# Antibody Fv mutants against a DUF1659 domain-containing protein

The target is a DUF1659 domain-containing protein from Eubacteriales.

Target sequence (residues cited without a prefix): MPIISSGVETEMVVRYQTGTTADGSPVFRQKTFSGLKMDVSDEDLYQAAATLFALLEYPLVSVTRNNRFDLAEE

Starting Fv (H: for heavy, L: for light, each numbered sequentially): VH: EVQLVQSGAEVKKPGASVKVSCKASGYTFTDYAIHWVRQAPGQGLEWIGGIRLINGTPIYRRKFQGRVTMTADTSTSTVYMELSSLRSEDTAVYYCARTFHLSLDYWGQGTLVTVSS VL: DVQVTQSPSSLSASVGDRVTITCRSSQSPSRPVQIAINSWYLHKPGKAPQLLIYEDSTRASGVPDRFSGSGSGTDFTLTISSLQPEDFATYYCMQLTVGSFTFGQGTKVEIK

In silico complex, binder last:
């Protein structure tokens, strides 16, 4: 029996810089947004993060997409 | 000690403009965006817009687009909000506040702007 | 456009009571990504608002542990486990969404 993969949800992890240590190393934080639609485009995810962080003084470091799938036999 | 100190109360006639200042101290001015929030008598809090201070880029709520201008002077650590074409419904207490962890942690004392004929 | 609704709009309570306030937002269905970050504020007449909870559930510095925030997505809750005399005030939620900060209409907590 072949195994099928069914998309369940997407989450987006946004990593941003909140400061630097005394010796100059960056300090990062991240925020995870769960329960996003599997069919959302990478471009729309990135644009949402960029637009949200445009209200803030935190440099956006990365946007990571995590897709969750359930595996099952047909 | 983080402080945001605002300019004093203003009384204006309809159609005029008002410019409110917000002087920041106790932190690195360009590390935090400044946002403006108002409260009309008997009403809740209403966001007007904000300004990123590293580059002076403002973002305004659509309702205020075309009537509001936000600027900053990094040499004096001061942000300004100017609201033009004033109406009686613009009567409110205007607050400046800085961003912190995706929220607004320190607020100015508020500036009462009264618009009356 | 984002709409943020608090419930209830007002309540009467006694010192020692547990108080729960909810905050729910709706964003346009046409937005491709609907995300929000919630914060809670206490506001007394003649004073500036005070941050209580940021990033949905994190207590701000100096805020007593009787205040807690919970929730995710677009639905959030502030709980005061044992109301104190200084807690009689108006409470606002604020949601940071794509392109805006939006406040709820406020919840006035009054002494019974």
């Amino acid at each position: 029996m072949p195994i099928i993969s069914s998309g369940v949800e997407t989450e987006m992890v946004v990593r941003y810089q909140t400061g630097t240590t005394a010796d100059g190393s960056p300090v990062f934080r991240q925020k995870t947004f769960s329960g996003l639609k599997m069919d959302v485009s990478d471009e729309d995810l990135y644009q949402a993060a960029a637009t949200l962080f445009a209200l803030l003084e935190y440099p956006l470091v990365s946007v990571t997409r995590n897709n969750r799938f359930d595996l099952a036999e047909e | 000690e983080v402080q945001l100190v605002q300019s004093g109360a203003e009384v204006k006639k309809p159609g005029a403009s008002v410019k409110v200042s917000c002087k920041a101290s106790g932190y690195t001015f360009t590390d935090y965006a400044i946002h403006w929030v108002r409260q009309a008598p008997g009403q809740g809090l209403e966001w007007i817009g904000g300004i990123r201070l590293i580059n002076g880029t403002p973002i305004y709520r659509r309702k205020f687009q075309g009537r509001v201008t936000m600027t900053a002077d990094t040499s004096t650590s001061t942000v300004y909000m100017e609201l033009s074409s004033l109406r009686s419904e613009d009567t409110a207490v205007y607050y400046c506040a800085r961003t912190f962890h995706l929220s607004l942690d320190y607020w100015g004392q508020g500036t009462l702007v009264t618009v009356s004929s | 456009d984002v709409q943020v609704t608090q419930s209830p709009s007002s309540l009467s309570a006694s010192v020692g009571d547990r108080v729960t306030i909810t905050c729910r937002s709706s964003q346009s269905p046409s937005r491709p990504v609907q995300i929000a970050i919630n914060s809670w504020y206490l506001h007394k007449p003649g004073k500036a608002p005070q941050l209580l909870i940021y990033e949905d559930s994190t207590r701000a510095s100096g805020v007593p542990d009787r205040f807690s925030g919970s929730g995710s997505g677009t639905d959030f809750t502030l709980t005061i486990s044992s109301l104190q005399p200084e807690d009689f005030a108006t409470y606002y939620c604020m949601q940071l969404t794509v392109g805006s900060f939006t406040f709820g209409q406020g919840t006035k907590v009054e002494i019974k």

All structures and binding effects described here are computed predictions, not measurements.

## L:Gly99Ile

What does L:Gly99Ile do in CDR-L3?

It is predicted to be tolerated, and the starting design remains the current lead. Glycine only grazes the target's helical Thr51 and Leu55, whereas isoleucine rests against both. Losses elsewhere, including the hydrogen bond from H:His35 to the Leu55 backbone, may offset that packing.

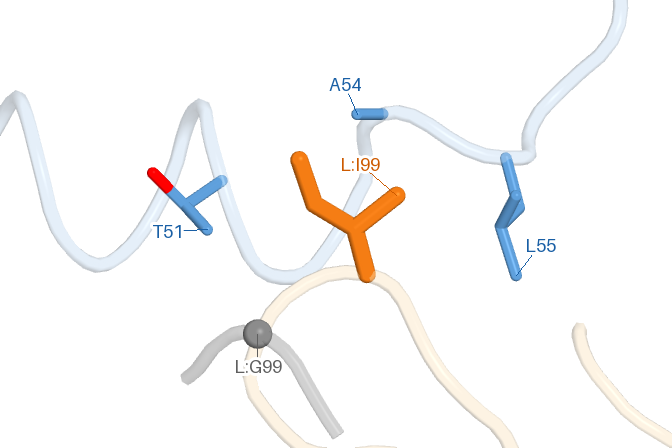
L:Gly99Ile beside Thr51, Ala54 and Leu55, with the old side chain gray, the new one orange and target residues blue. In every panel, a dashed line is a polar contact in that particular model; some don't hold up in repeat predictions, and the text doesn't count them.

## L:Pro32Arg

How does L:Pro32Arg fare in CDR-L1?

The prediction is level, so proline stays. Arginine keeps proline's contact with Asp44 and adds a salt bridge to it. The cost of desolvating and ordering a flexible, charged side chain may cancel the attraction.

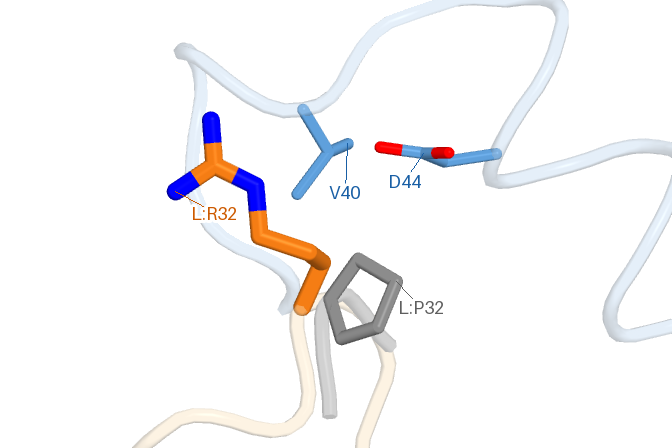
L:Pro32Arg near Val40 and Asp44.

## L:Pro32His

What about L:Pro32His at the same site?

Expected affinity hardly moves, and the mutation is dropped. Proline lies against Asp44, while histidine only brushes it and Val40. With three such different residues performing alike, this contact seems to matter little.

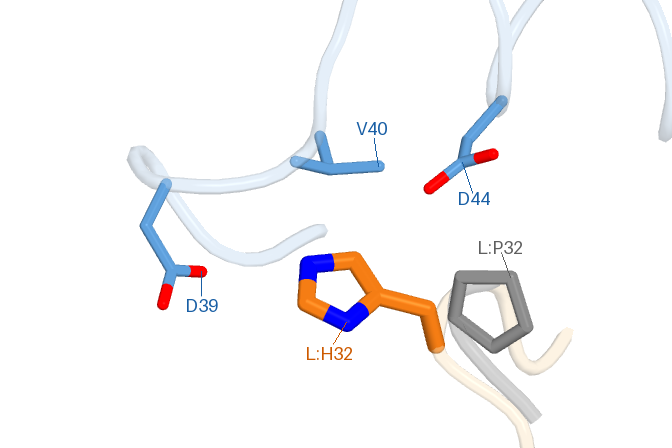
L:Pro32His near Asp39, Val40 and Asp44.

## H:Ile54Ser

What follows from H:Ile54Ser in CDR-H2?

This mutant is a better predicted binder and becomes the current lead. Isoleucine leans on the target's loop residue Glu57 and hydrogen-bonds to it through the backbone. Serine keeps that bond and adds another from its hydroxyl. A small polar group probably suits the carboxylate better than a hydrocarbon does.

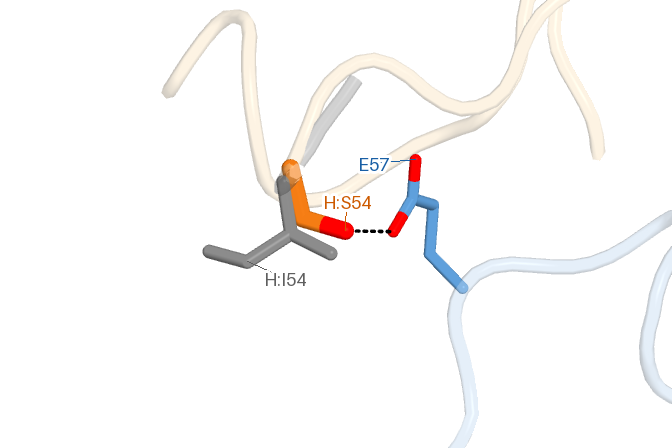
H:Ile54Ser beside Glu57.

## H:His101Lys, L:Ala36Ser and L:Thr97Gln

How do H:His101Lys, L:Ala36Ser and L:Thr97Gln perform together?

They are expected to reduce affinity and are discarded. In CDR-H3, lysine preserves histidine's contact with Arg29 and its backbone hydrogen bond to Tyr58, but brings a positive charge close to that arginine. L:Ser36 loses alanine's faint contact with Phe33, and L:Gln97 stays as peripheral as threonine. Charge repulsion is a plausible cause, though the lysine is not tested alone.

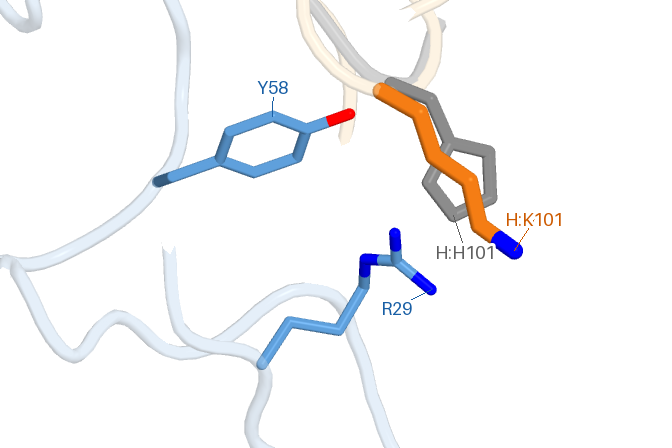
H:His101Lys with Arg29 and Tyr58.

## H:Phe100Trp, L:Val98Ala and L:Ser100Asn

What happens with H:Phe100Trp, L:Val98Ala and L:Ser100Asn?

The trio is predicted to be tolerated, leaving the current lead in place. Alanine meets Ala48 and Thr51 as valine does, while H:Trp100 and L:Asn100 only skim Tyr58 and Leu55, respectively, like their predecessors. Extra CDR-L1 packing against Met12, Val40 and Ala48 brings no evident net benefit.

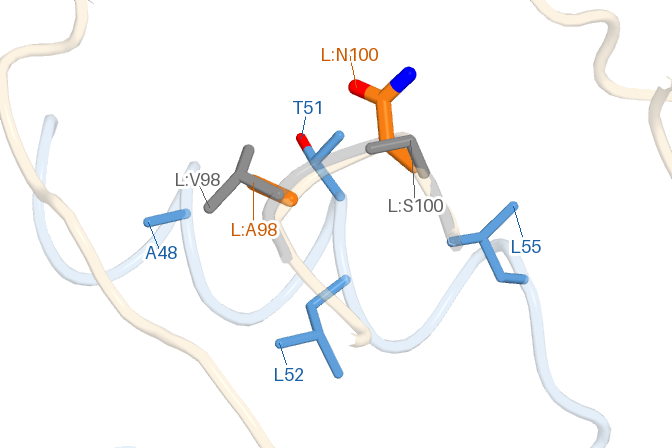
L:Val98Ala and L:Ser100Asn along Ala48, Thr51, Leu52 and Leu55.

## H:Asp31Ser, L:Val98Leu and L:Gly99Gln

Where do H:Asp31Ser, L:Val98Leu and L:Gly99Gln leave the design?

It comes out behind in the prediction, so none is kept. Both new CDR-L3 side chains meet Thr51, but L:Leu98 lacks valine's contact with Ala48, and H:Trp47 parts from Leu55. H:Ser31, like aspartate, scarcely reaches Glu57. Added bulk may unsettle the fit along the helix, outweighing a new hydrogen bond from L:Glu55 to Tyr16, but no single mutation can be blamed.

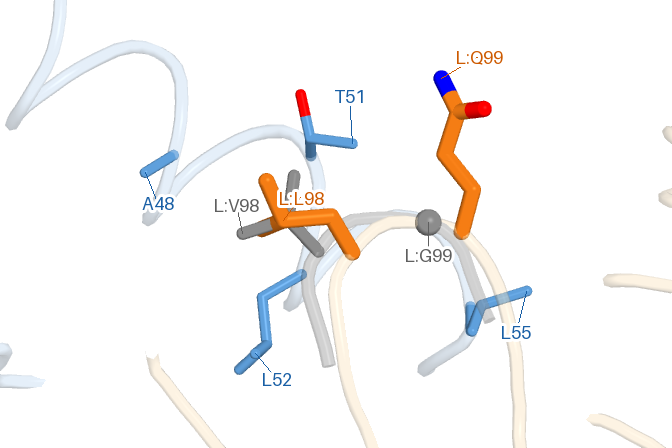
L:Val98Leu and L:Gly99Gln facing Ala48, Thr51, Leu52 and Leu55.

## H:Thr99Phe, L:Pro32Arg and L:Gly99Ile

What if H:Thr99Phe joins L:Pro32Arg and L:Gly99Ile?

Predicted binding is about the same, and the current lead stands. Phenylalanine takes over threonine's contact with Leu56, arginine again forms a salt bridge with Asp44, and isoleucine only grazes Leu55. The light chain gains packing elsewhere, but H:His35 and H:Trp47 lose their hold on Leu55, so the changes may balance.

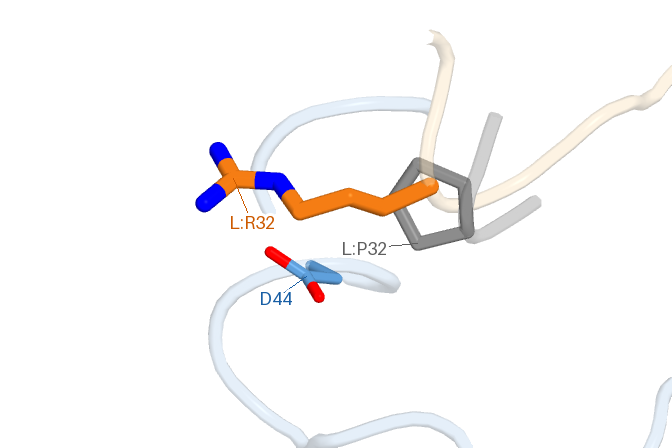
L:Pro32Arg beside Asp44.

## L:Ser100Arg

How does the interface respond to L:Ser100Arg?

The mutation is predicted to be neutral and is not retained. Both residues hardly reach Leu55 from CDR-L3, and arginine finds no charged partner on the target. Neighboring L:Phe101 loses its Leu55 contact at no apparent cost.

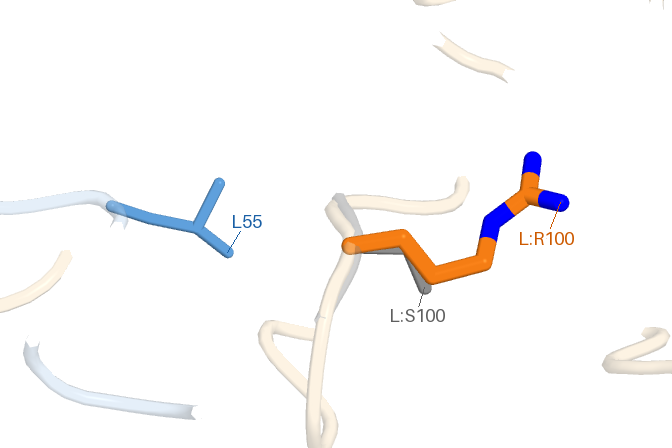
L:Ser100Arg near Leu55.

## L:Val98Pro

What is the effect of L:Val98Pro in CDR-L3?

It is expected to enhance affinity and joins H:Ser54 in the current lead. Valine sits against Ala48 and Thr51, whereas proline meets Ala48 and Leu52, and nearby L:Leu96 picks up contact with Leu55. The compact ring may steady the loop in a shape that suits this nonpolar helix face.

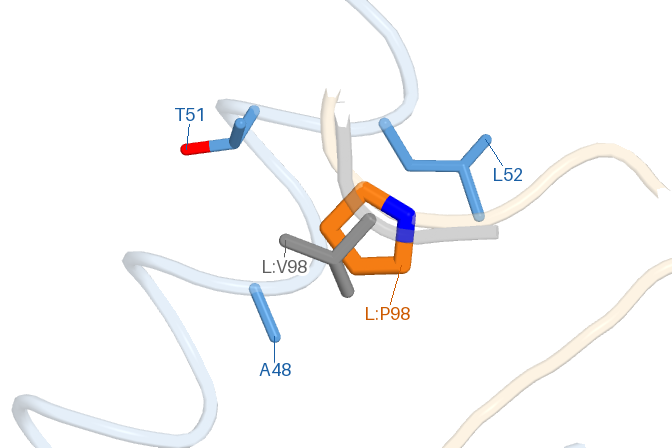
L:Val98Pro with Ala48, Thr51 and Leu52.

## H:Asp31Asn, H:Thr99Tyr and L:Asp56Glu

What comes of combining H:Asp31Asn, H:Thr99Tyr and L:Asp56Glu?

The mutant is expected to be a weaker binder and is set aside. H:Asn31 gains a hydrogen bond to Tyr58, and H:Tyr99 reaches Leu55 as well as Leu56. However, L:Glu56 in CDR-L2 loses aspartate's salt bridge to Lys31 despite having the same charge, while H:His101 and H:Leu102 let go of Tyr58. These losses probably outweigh the gains, although each mutation's share is unknown.

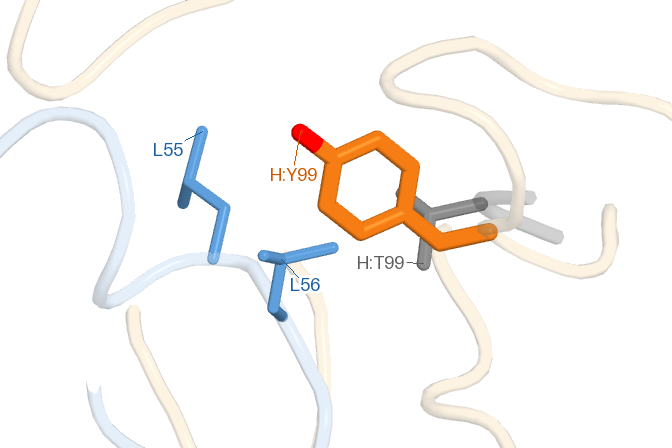
H:Thr99Tyr beside Leu55 and Leu56.

## H:Phe100His, H:Asp105Tyr and L:Asn38Ala

How does a mutant with H:Phe100His, H:Asp105Tyr and L:Asn38Ala compare?

It comes out ahead in the prediction, and all three mutations enter the current lead. Histidine, like phenylalanine, merely brushes Tyr58, and the other two positions make no lasting target contact before or after. Elsewhere, L:Val33 gains contact with Val40 and H:His101 stops resting on Arg29. The contacts do not explain the result.

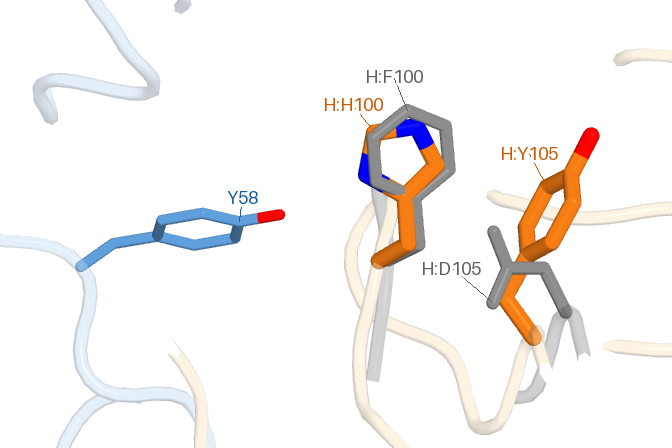
H:Phe100His and H:Asp105Tyr, shown with Tyr58.

## H:His100Gly

What happens when H:His100Gly removes this CDR-H3 side chain?

The removal is predicted to be tolerated, and histidine stays. Contact with Tyr58 remains marginal, while L:Pro98 loses a Thr51 contact that it has in the current lead. The histidine ring itself therefore seems unnecessary for the preceding gain.

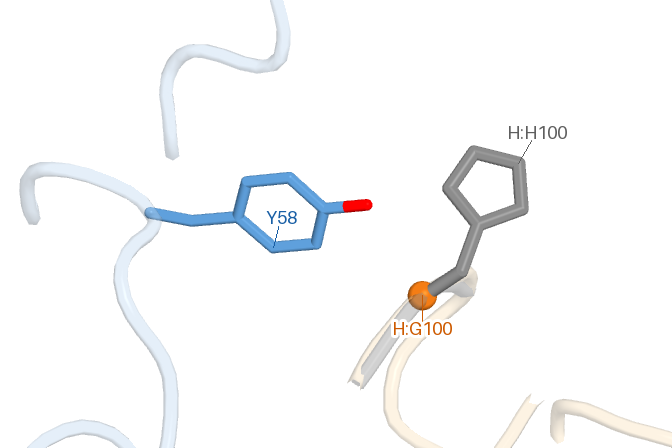
H:His100Gly near Tyr58.

## L:Val33Ile

How does L:Val33Ile affect the design?

The two versions are comparable predicted binders, so valine is kept. From CDR-L1, valine touches Leu36, Val40, Asp44, Leu45 and Ala48, whereas isoleucine retains Val40, Leu45 and Ala48. Either branched nonpolar residue appears adequate for this patch.

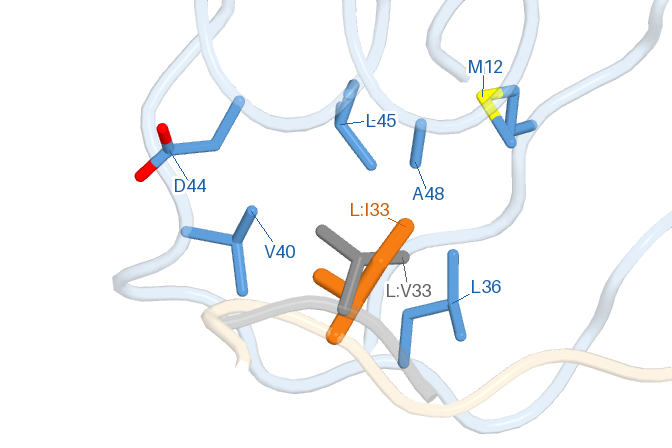
L:Val33Ile among Met12, Leu36, Val40, Asp44, Leu45 and Ala48.

## L:Thr97Gln

What does L:Thr97Gln do on its own?

It leaves expected affinity essentially unchanged and is not adopted. Both side chains only skim Leu52 and Leu55, though L:Val33 loses contact with Val40. This suggests that glutamine is not behind the setback of the earlier mutant carrying H:His101Lys, although the background differs.

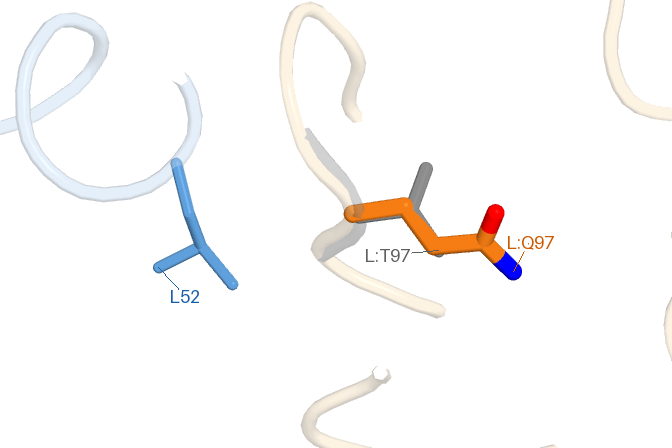
L:Thr97Gln near Leu52.

## The resulting design and what the target favors

The best design overall carries H:Ile54Ser, H:Phe100His, H:Asp105Tyr, L:Asn38Ala and L:Val98Pro. It is a far better predicted binder than the start, and its interface is modelled with confidence.

Its sequence: VH: EVQLVQSGAEVKKPGASVKVSCKASGYTFTDYAIHWVRQAPGQGLEWIGGIRLSNGTPIYRRKFQGRVTMTADTSTSTVYMELSSLRSEDTAVYYCARTHHLSLYYWGQGTLVTVSS VL: DVQVTQSPSSLSASVGDRVTITCRSSQSPSRPVQIAIASWYLHKPGKAPQLLIYEDSTRASGVPDRFSGSGSGTDFTLTISSLQPEDFATYYCMQLTPGSFTFGQGTKVEIK

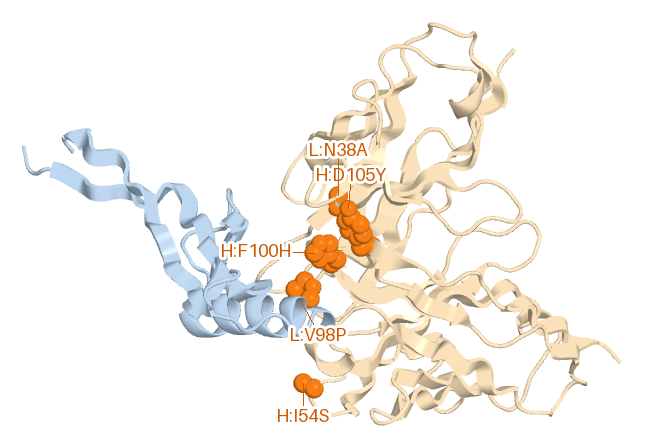
The final complex, with the target pale blue, the binder pale orange and side chains that differ from the start as orange spheres.

The predictions favor a largely nonpolar surface over the target's helical stretch from Leu45 to Leu56. L:Val33, L:Ile35, L:Ile37, L:Leu96 and L:Pro98 together cover Ala48, Leu52 and their neighbors. H:His35, H:Trp47, H:Ile59 and L:Phe101 surround Leu55, with the histidine also hydrogen-bonding to its backbone. H:Thr99 meets Leu56, and H:Leu102 lies against Tyr16, Phe53 and Tyr58. At L:98, proline is preferred over valine.

Around this core, the predictions favor well-matched polar partners: a small hydrogen-bond donor at H:54 for Glu57, and the acidic L:Glu55 and L:Asp56 for Arg29 and Lys31 on the target's strand. H:His100, H:Tyr105 and L:Ala38 are predicted to be advantageous as a set, for unclear reasons.

The combined mutants suggest avoiding a positive charge beside Arg29, extra bulk at both L:98 and L:99, and changes that break the Lys31 salt bridge or pull CDR-H3 off Tyr58. An added contact alone, even a salt bridge to Asp44, does not ensure higher predicted affinity.